Designing an antibody Fv against an AlpA family phage regulatory protein

The target was an AlpA family phage regulatory protein from Acinetobacter: MQKLRLTKNEVCHILSIKADKLAKLIQTDVSFPRPIKDGIARQAPVYFDRQDVESWWSNKKASNDPNAVLSA

The starting antibody was: VH: EVQLVQSGAEVKKPGASVKVSCKASGYTFTNYGMHWVRQAPGQGLEWIGYILPKNGRTTYRRKFQGRVTMTADTSTSTVYMELSSLRSEDTAVYYCARDNGDSISFAYWGQGTLVTVSS VL: DVQVTQSPSSLSASVGDRVTITCRSSQSLEDEFDKIFVSWYLHKPGKAPQLLIYENSKRASGVPDRFSGSGSGTDFTLTISSLQPEDFATYYCQQVWDQLTTFGQGTKVEIK

Folding the sequences together gives this model.
Amino acid sequence: MQKLRLTKNEVCHILSIKADKLAKLIQTDVSFPRPIKDGIARQAPVYFDRQDVESWWSNKKASNDPNAVLSA
Amino acid sequence: EVQLVQSGAEVKKPGASVKVSCKASGYTFTNYGMHWVRQAPGQGLEWIGYILPKNGRTTYRRKFQGRVTMTADTSTSTVYMELSSLRSEDTAVYYCARDNGDSISFAYWGQGTLVTVSS
Amino acid sequence: DVQVTQSPSSLSASVGDRVTITCRSSQSLEDEFDKIFVSWYLHKPGKAPQLLIYENSKRASGVPDRFSGSGSGTDFTLTISSLQPEDFATYYCQQVWDQLTTFGQGTKVEIK
């Protein structure tokens, strides 16, 4: 079963990265997909479009930068 | 060696538009965001926004939303910034600056382009 | 929008002096993992800005160790431990939050 939108934990799982690395990508990597807030509260849940995350990874592989995810 | 070479100085009248180019070399053009920063005479640095050349995605500081357009031409490794409805306070040196991919810090800058808006 | 304000706006100093410049943000710049994305730049007239410090405390390549950055919460500092003749310039802090960035208004360091 394929989810259309992912939580932060699910993004970490499919990219094999830790939560602090994901936080850095969200904050400072302009190429990383923008999160979608489910509500207006500061603590509203944040989701990512699965296709956007997979496309981001594909583009990183295609850039011939094998350490892009690991170093970021 | 990373190089960012900008187009030459421009003199414009109020109400006109200006388009500044930034040609990149020495790195994989599509891997990094290109940011624009300006400095008006006697003022500090002011960030305008960025473009991601890979897919053309842009983010602009709210102050410039509606007046700025950034584009990228991957075939020439060139980014453009167009600022419309020019006013005298838009007189500034405009810099392109490359980020570090995973961080918005700028180790590489263009030489700057002076845009003068005068009656 | 996140804003940063530098102090002082200017200062006069002599070669060999210890110089401290502060940057205060309108909100905490610590993410949920205590990571901080603040950078510092040196800028001289007619030249492009030069990156000195990124990620609060990391020196950029080729930057002498007399430059150091620190801070937490809303308050950040750049320290020059022993000012050199080439260090007379204007300094800017830069914050990054949610893929947006702003610079402080600058601090001019002048020779006394």

Numbering runs sequentially along each chain. Antibody residues are marked heavy or light, and all others belong to the target. Every structure and binding outcome here was computed, not measured.

The site centred on a helix ending at Thr28 and the loop after it. The light chain covered the helix, with salt bridges to Asp20, Lys24 and nearby Lys8, while the heavy chain gathered around Thr28, Val30 and Ser31. Each variant was made from, and compared with, the best design so far.

1. Heavy N31S shortened a CDR-H1 asparagine that grazed Ser63. Predicted binding was essentially unchanged, and the edit was not kept. The serine hydrogen-bonded to the Ser63 backbone, apparently to little effect.

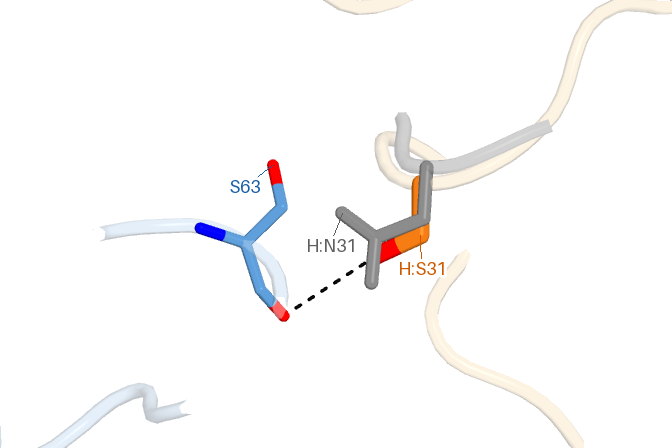
Heavy N31S beside Ser63, with the old side chain gray, the new one orange and the target blue. These views use one predicted model apiece and draw its polar contacts as dashes; some don't hold up in repeat predictions, and the text doesn't count them.

2. Heavy G33R and T59Q came with light D98A and Q99F. The heavy positions had skimmed Val30 and Arg34, respectively. Both light residues bonded to Gln27 through their backbones, and light Gln99 also reached the backbone of Ile26 and Asp29. The variant underperformed in silico and could not be placed reliably. Phenylalanine lacks glutamine's hydrogen-bonding side chain, one possible cause among several.

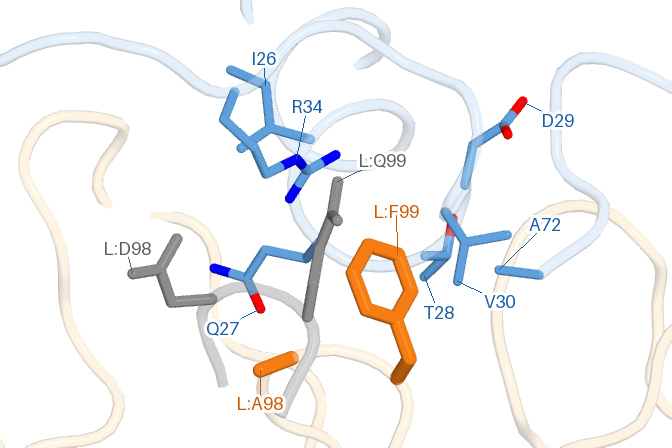
Light Q99F and D98A with the target stretch from Ile26 to Val30.

3. Light F37E and V96S replaced a ring lying against Lys24, Gln27 and Thr28 and a valine resting on Thr28. The predicted loss was large. No dependable structure emerged, but these polar side chains probably removed nonpolar cover from the helix.

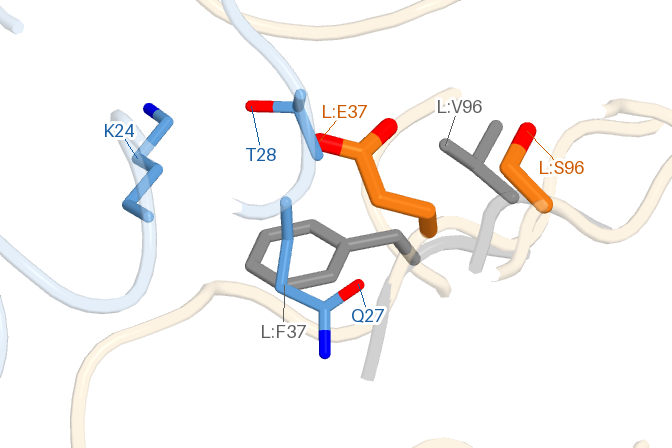
Light F37E and V96S, overlaid on the earlier pose, with Lys24, Gln27 and Thr28.

4. Light K35P put proline in place of the CDR-L1 lysine paired with Asp20. Predicted binding was weaker, and the pose was uncertain. Proline cannot form that salt bridge and may also have reshaped the loop.

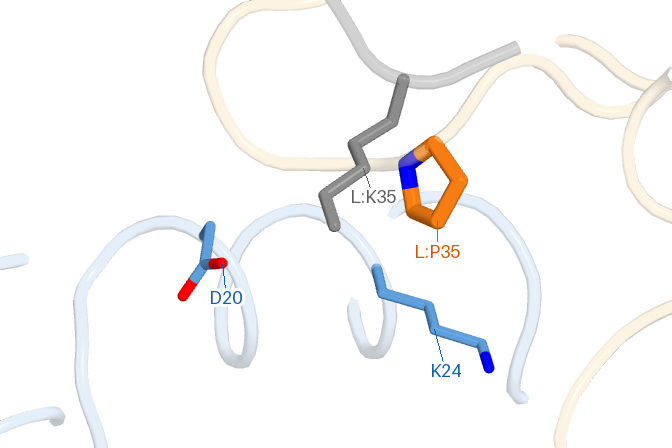
Light K35P, overlaid on the earlier pose, with Asp20 and Lys24.

5. Heavy R57K kept the charge of a CDR-H2 residue that hydrogen-bonded to the backbone of Val30 and Ser31. This variant was expected to be a weaker binder. Its placement was unresolved, but in these surroundings lysine may have replaced arginine's broad, hydrogen-bonding tip only in part.

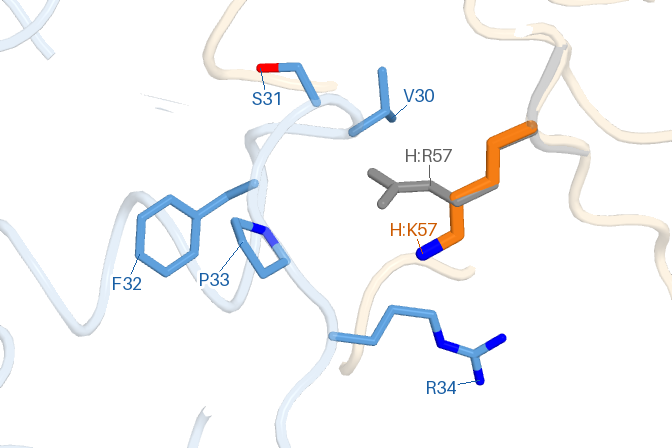
Heavy R57K, overlaid on the earlier pose, with Val30 through Arg34.

6. Heavy Y50W and S103Y enlarged residues that rested on Val30 and brushed Thr28, respectively. Alongside them, light E55Q neutralized a partner of Lys24, and light D98S changed a residue whose backbone bonded to Gln27. The result was a predicted loss, without a trustworthy pose. Crowding or the missing charge could have been responsible.

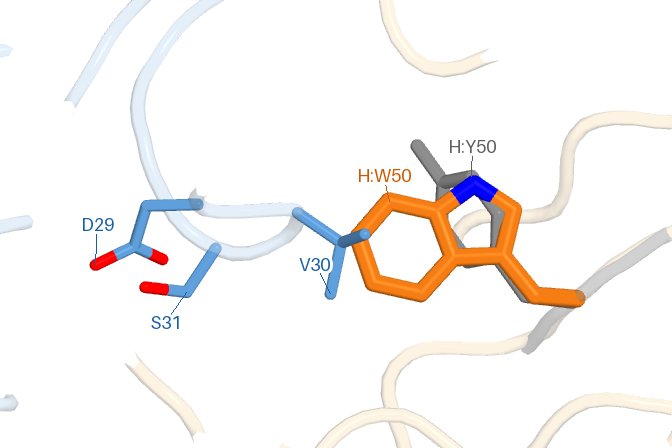
Heavy Y50W, overlaid on the earlier pose, with Asp29, Val30 and Ser31.

7. Heavy I104Y exchanged the CDR-H3 isoleucine nestled against Thr28 and Val30 for tyrosine. It underperformed in silico. The new contacts could not be established, though the longer, rigid ring plausibly fitted that space less well.

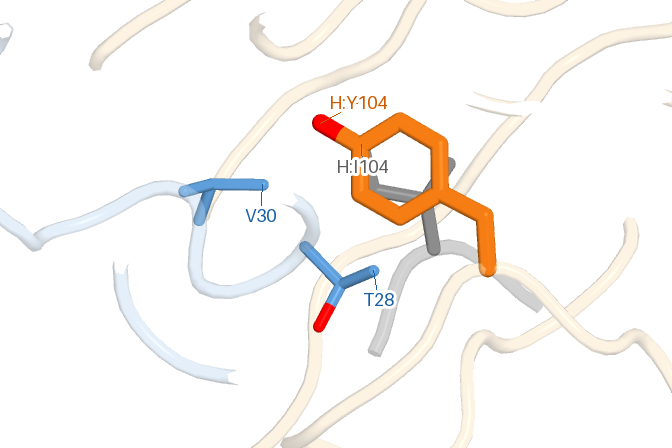
Heavy I104Y beside Thr28 and Val30.

8. Heavy H35T altered a residue at the margin of Val30, and heavy D102Q altered one with a salt bridge to Lys24 and a backbone bond to Thr28. Predicted binding weakened, and no clear arrangement emerged. Losing the acid may have mattered, as may losing the histidine's support beneath the loops.

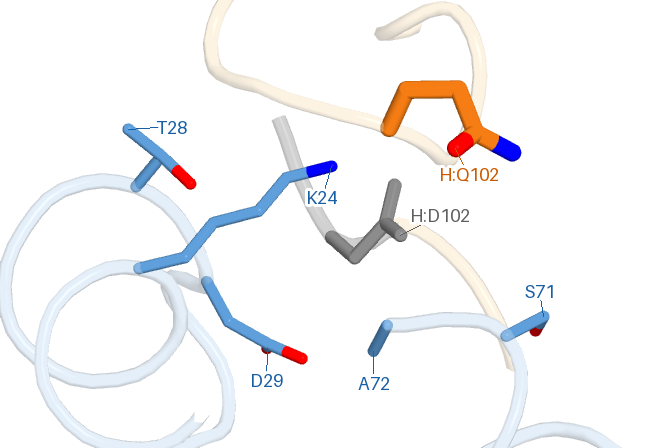
Heavy D102Q, overlaid on the earlier pose, with Lys24, Thr28 and Asp29.

9. Heavy G101E added an acidic side chain where glycine had lightly touched Asp29 and Val30. The prediction hardly moved, so the starting design stayed. Glutamate only grazed Asp29, Lys60 and Asn64, suggesting room for a side chain but no firm partner.

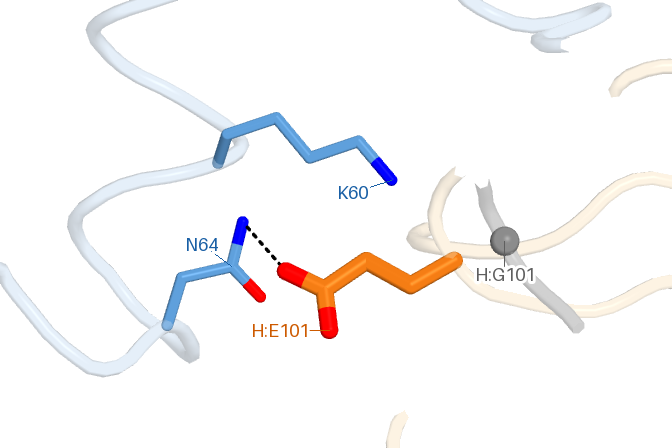
Heavy G101E with Lys60 and Asn64.

10. Heavy R57T and D102S replaced the arginine bonded to the Val30 and Ser31 backbone and the aspartate engaging Lys24 and Thr28. Predicted binding was much weaker, with no reliable pose. These small, neutral residues probably lacked the reach and charge to maintain the side-chain contacts.

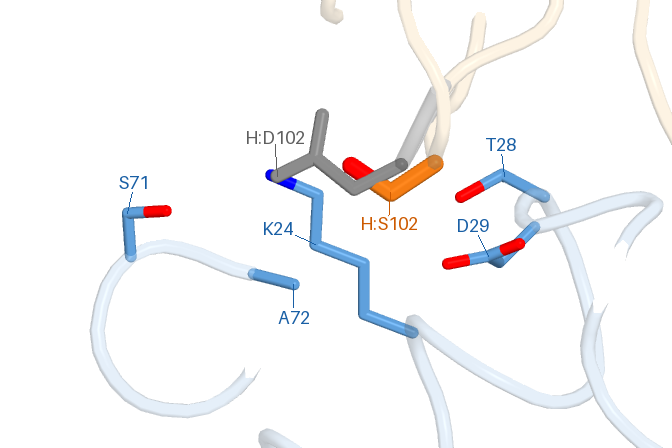
Heavy D102S, overlaid on the earlier pose, with Lys24, Thr28 and Asp29.

11. Heavy L52N changed a leucine lying on Val30 and Ser31, and heavy K54N a lysine against Asn59. With them came light D31F, at the fringe of Ala23 and Gln27, and light D98N, where the backbone bonded to Gln27. Together they gave a predicted loss. The geometry was uncertain, but reduced nonpolar contact with Val30 was one candidate cause.

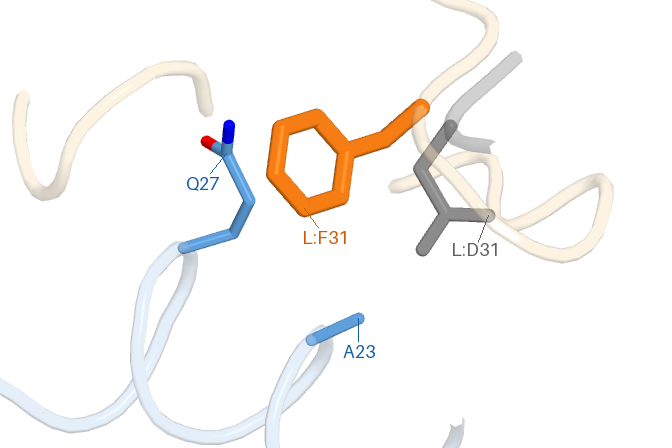
Light D31F beside Ala23 and Gln27.

12. Heavy L52S and R57E changed residues contacting Val30 and Ser31. Light F33I removed a ring spanning Ala19, Asp20 and Ala23, and light E55Q removed a charge paired with Lys24. The variant underperformed by a wide margin in silico and had no settled pose. Packing and polar contacts probably both suffered, though no edit could be singled out.

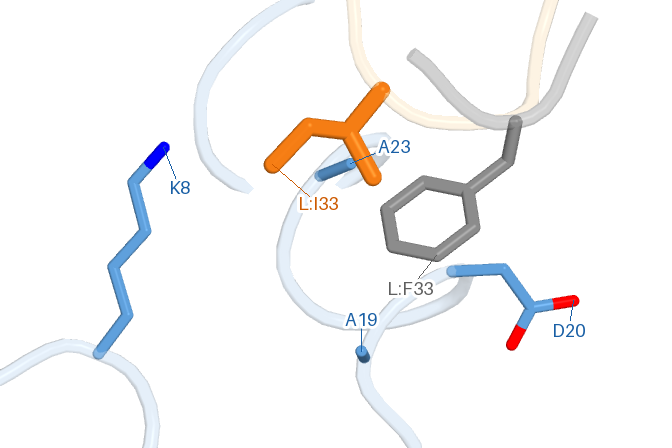
Light F33I, overlaid on the earlier pose, with Lys8, Ala19, Asp20 and Ala23.

13. Light E32D shortened the acid paired with Lys8. Predicted binding stayed about level, and the edit was left behind. The aspartate scarcely reached Lys8, but heavy Asn31 gained packing and a hydrogen bond at Ser63, and light Asp98 paired with Arg34. These contacts may have offset the lost bridge.

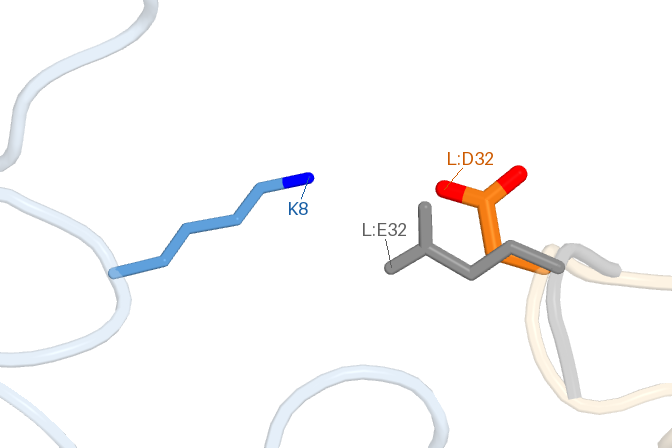
Light E32D beside Lys8.

14. Light D98E lengthened the CDR-L3 acid whose backbone bonded to Gln27. It brought a predicted gain and was carried forward. Glutamate kept that bond and added a salt bridge to the target's Lys37, probably thanks to its extra reach.

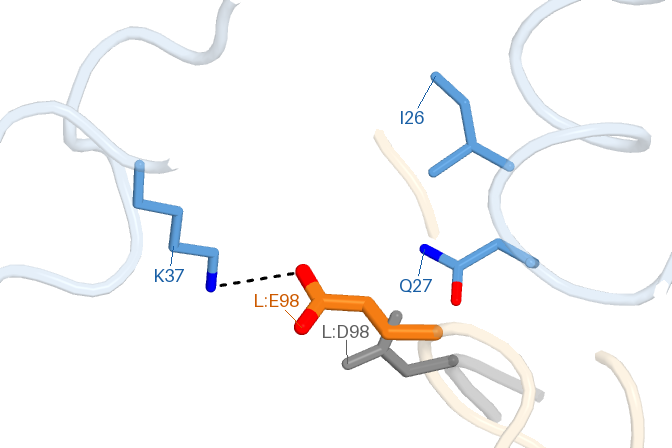
Light D98E with the target's Ile26, Gln27 and Lys37.

15. Heavy Y50V, L52F and S103M came with light S28I. In the best design so far, heavy Tyr50 lay against Val30 and bonded to its backbone, heavy Leu52 covered Val30 and Ser31, heavy Ser103 shared a backbone bond with Thr28, and light Ser28 brushed Arg42. This variant was expected to be a much weaker binder. It could not be positioned with confidence; a disrupted fit around Val30 was a plausible cause.

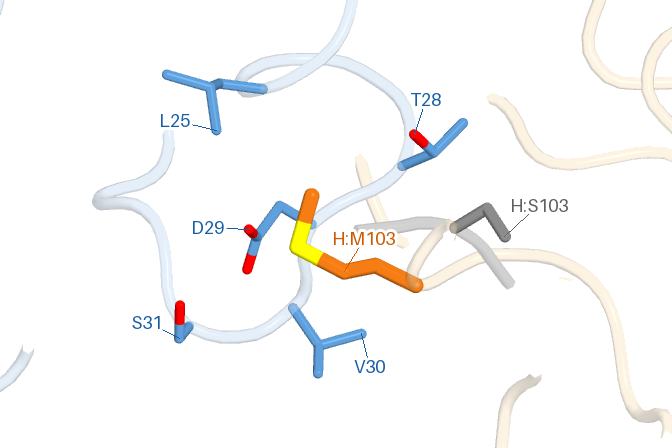
Heavy S103M, overlaid on the earlier pose, with Leu25 and Thr28 through Ser31.

16. Light W97Y put a smaller aromatic residue where tryptophan leaned on Gln27. Predicted binding was weaker. Tyrosine still lay against Gln27 and added a hydrogen bond to Arg42, so the contacts did not explain the loss.

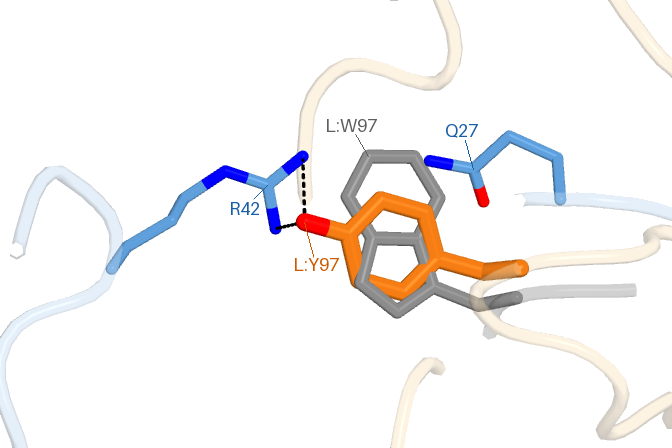
Light W97Y with Gln27 and Arg42.

17. Heavy N100Q and S103D both fell in CDR-H3, where the asparagine had no consistent target contact and the serine shared a backbone bond with Thr28. The pair outperformed the best design so far in silico, and both edits were kept. The glutamine still had no steady partner, and the aspartate retained the backbone bond. Heavy Ile104 gained a backbone bond to Thr28 as heavy Asp102 lost its own, suggesting that the loop had settled differently.

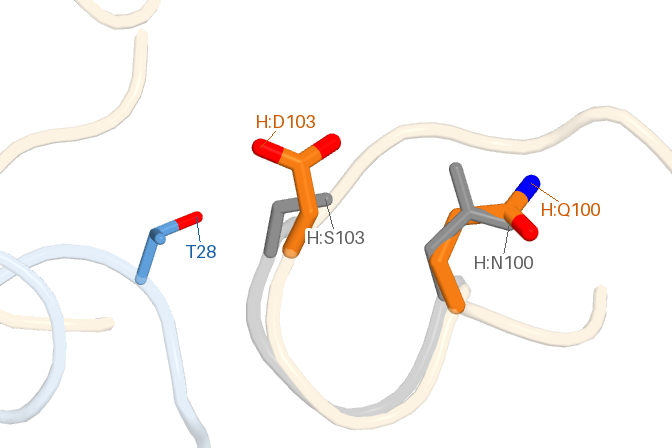
Heavy S103D and N100Q with Thr28.

18. Heavy G33A and R57K came with light E32Q and W97Y. The glycine had grazed Val30, the arginine had bonded to the Val30 and Ser31 backbone, the glutamate had paired with Lys8, and the tryptophan had rested on Gln27. Predicted binding was stronger, and all four edits were kept. Heavy Ala33 still grazed Val30, heavy Lys57 held the Val30 backbone, and light Tyr97 stayed on Gln27. Light Gln32 lay against Ala19, while Lys8 gained a salt bridge from light Asp31 and packing from light Phe33, which left Ala23. Heavy Asp103 added a hydrogen bond to Thr28, although heavy Asp102 lost its bridge to Lys24 and heavy Lys54 left Asn59. Since heavy R57K and light W97Y had each underperformed alone, their effects probably depended on the surrounding changes or were outweighed by them.

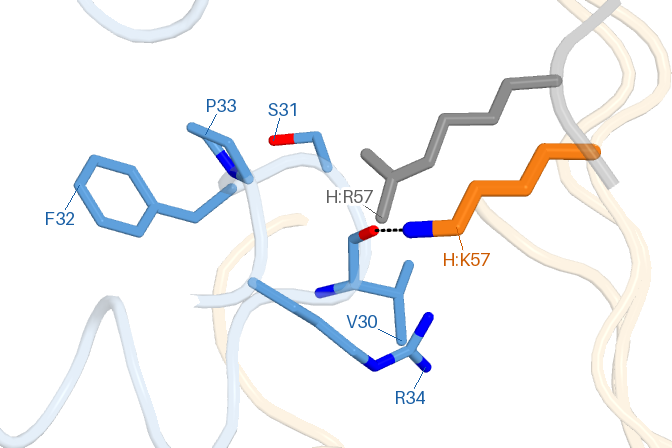
Heavy R57K with Val30 through Arg34.

That last variant was the best overall, with a confidently modelled interface and a large predicted gain over the start. It carried heavy G33A, R57K, N100Q and S103D, and light E32Q, W97Y and D98E.

Its sequence was: VH: EVQLVQSGAEVKKPGASVKVSCKASGYTFTNYAMHWVRQAPGQGLEWIGYILPKNGKTTYRRKFQGRVTMTADTSTSTVYMELSSLRSEDTAVYYCARDQGDDISFAYWGQGTLVTVSS VL: DVQVTQSPSSLSASVGDRVTITCRSSQSLEDQFDKIFVSWYLHKPGKAPQLLIYENSKRASGVPDRFSGSGSGTDFTLTISSLQPEDFATYYCQQVYEQLTTFGQGTKVEIK

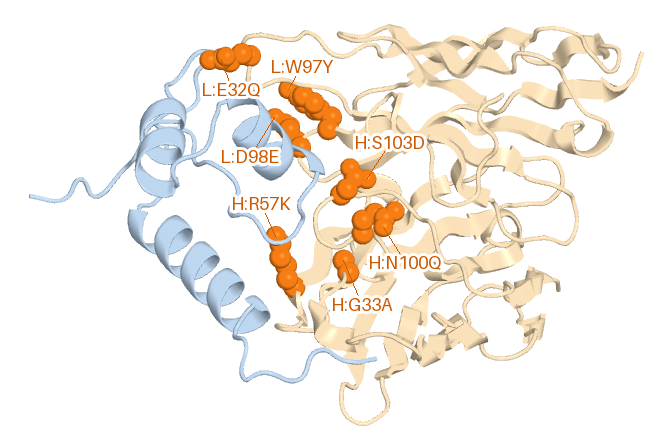
The final complex, with the target pale blue, the binder pale orange and side chains that differ from the start as orange spheres.

So what did this target want? The predictions favored close packing around Gln27, Thr28 and Val30, supplied by aromatic residues at heavy 50 and light 37 and 97, and aliphatic ones at heavy 52 and 104 and light 96. The target loop's backbone took hydrogen bonds from light Gln99 and a long, basic residue at heavy 57, while heavy Asp103 bonded to Thr28.

Around that core, the favored design placed light Phe33 on Ala19 and matched charges: light Lys35 with Asp20, light Glu55 with Lys24, and a CDR-L1 acid with Lys8. Glutamate at light 98 was the only edit to give a predicted gain alone, although its bridge to Lys37 was absent from the final model.

The predictions disfavored proline at light 35 and tyrosine at heavy 104. They also went against small or polar replacements for the core packing residues, and short or acidic residues at heavy 57, though those lessons came from combined edits and were less certain for any one position.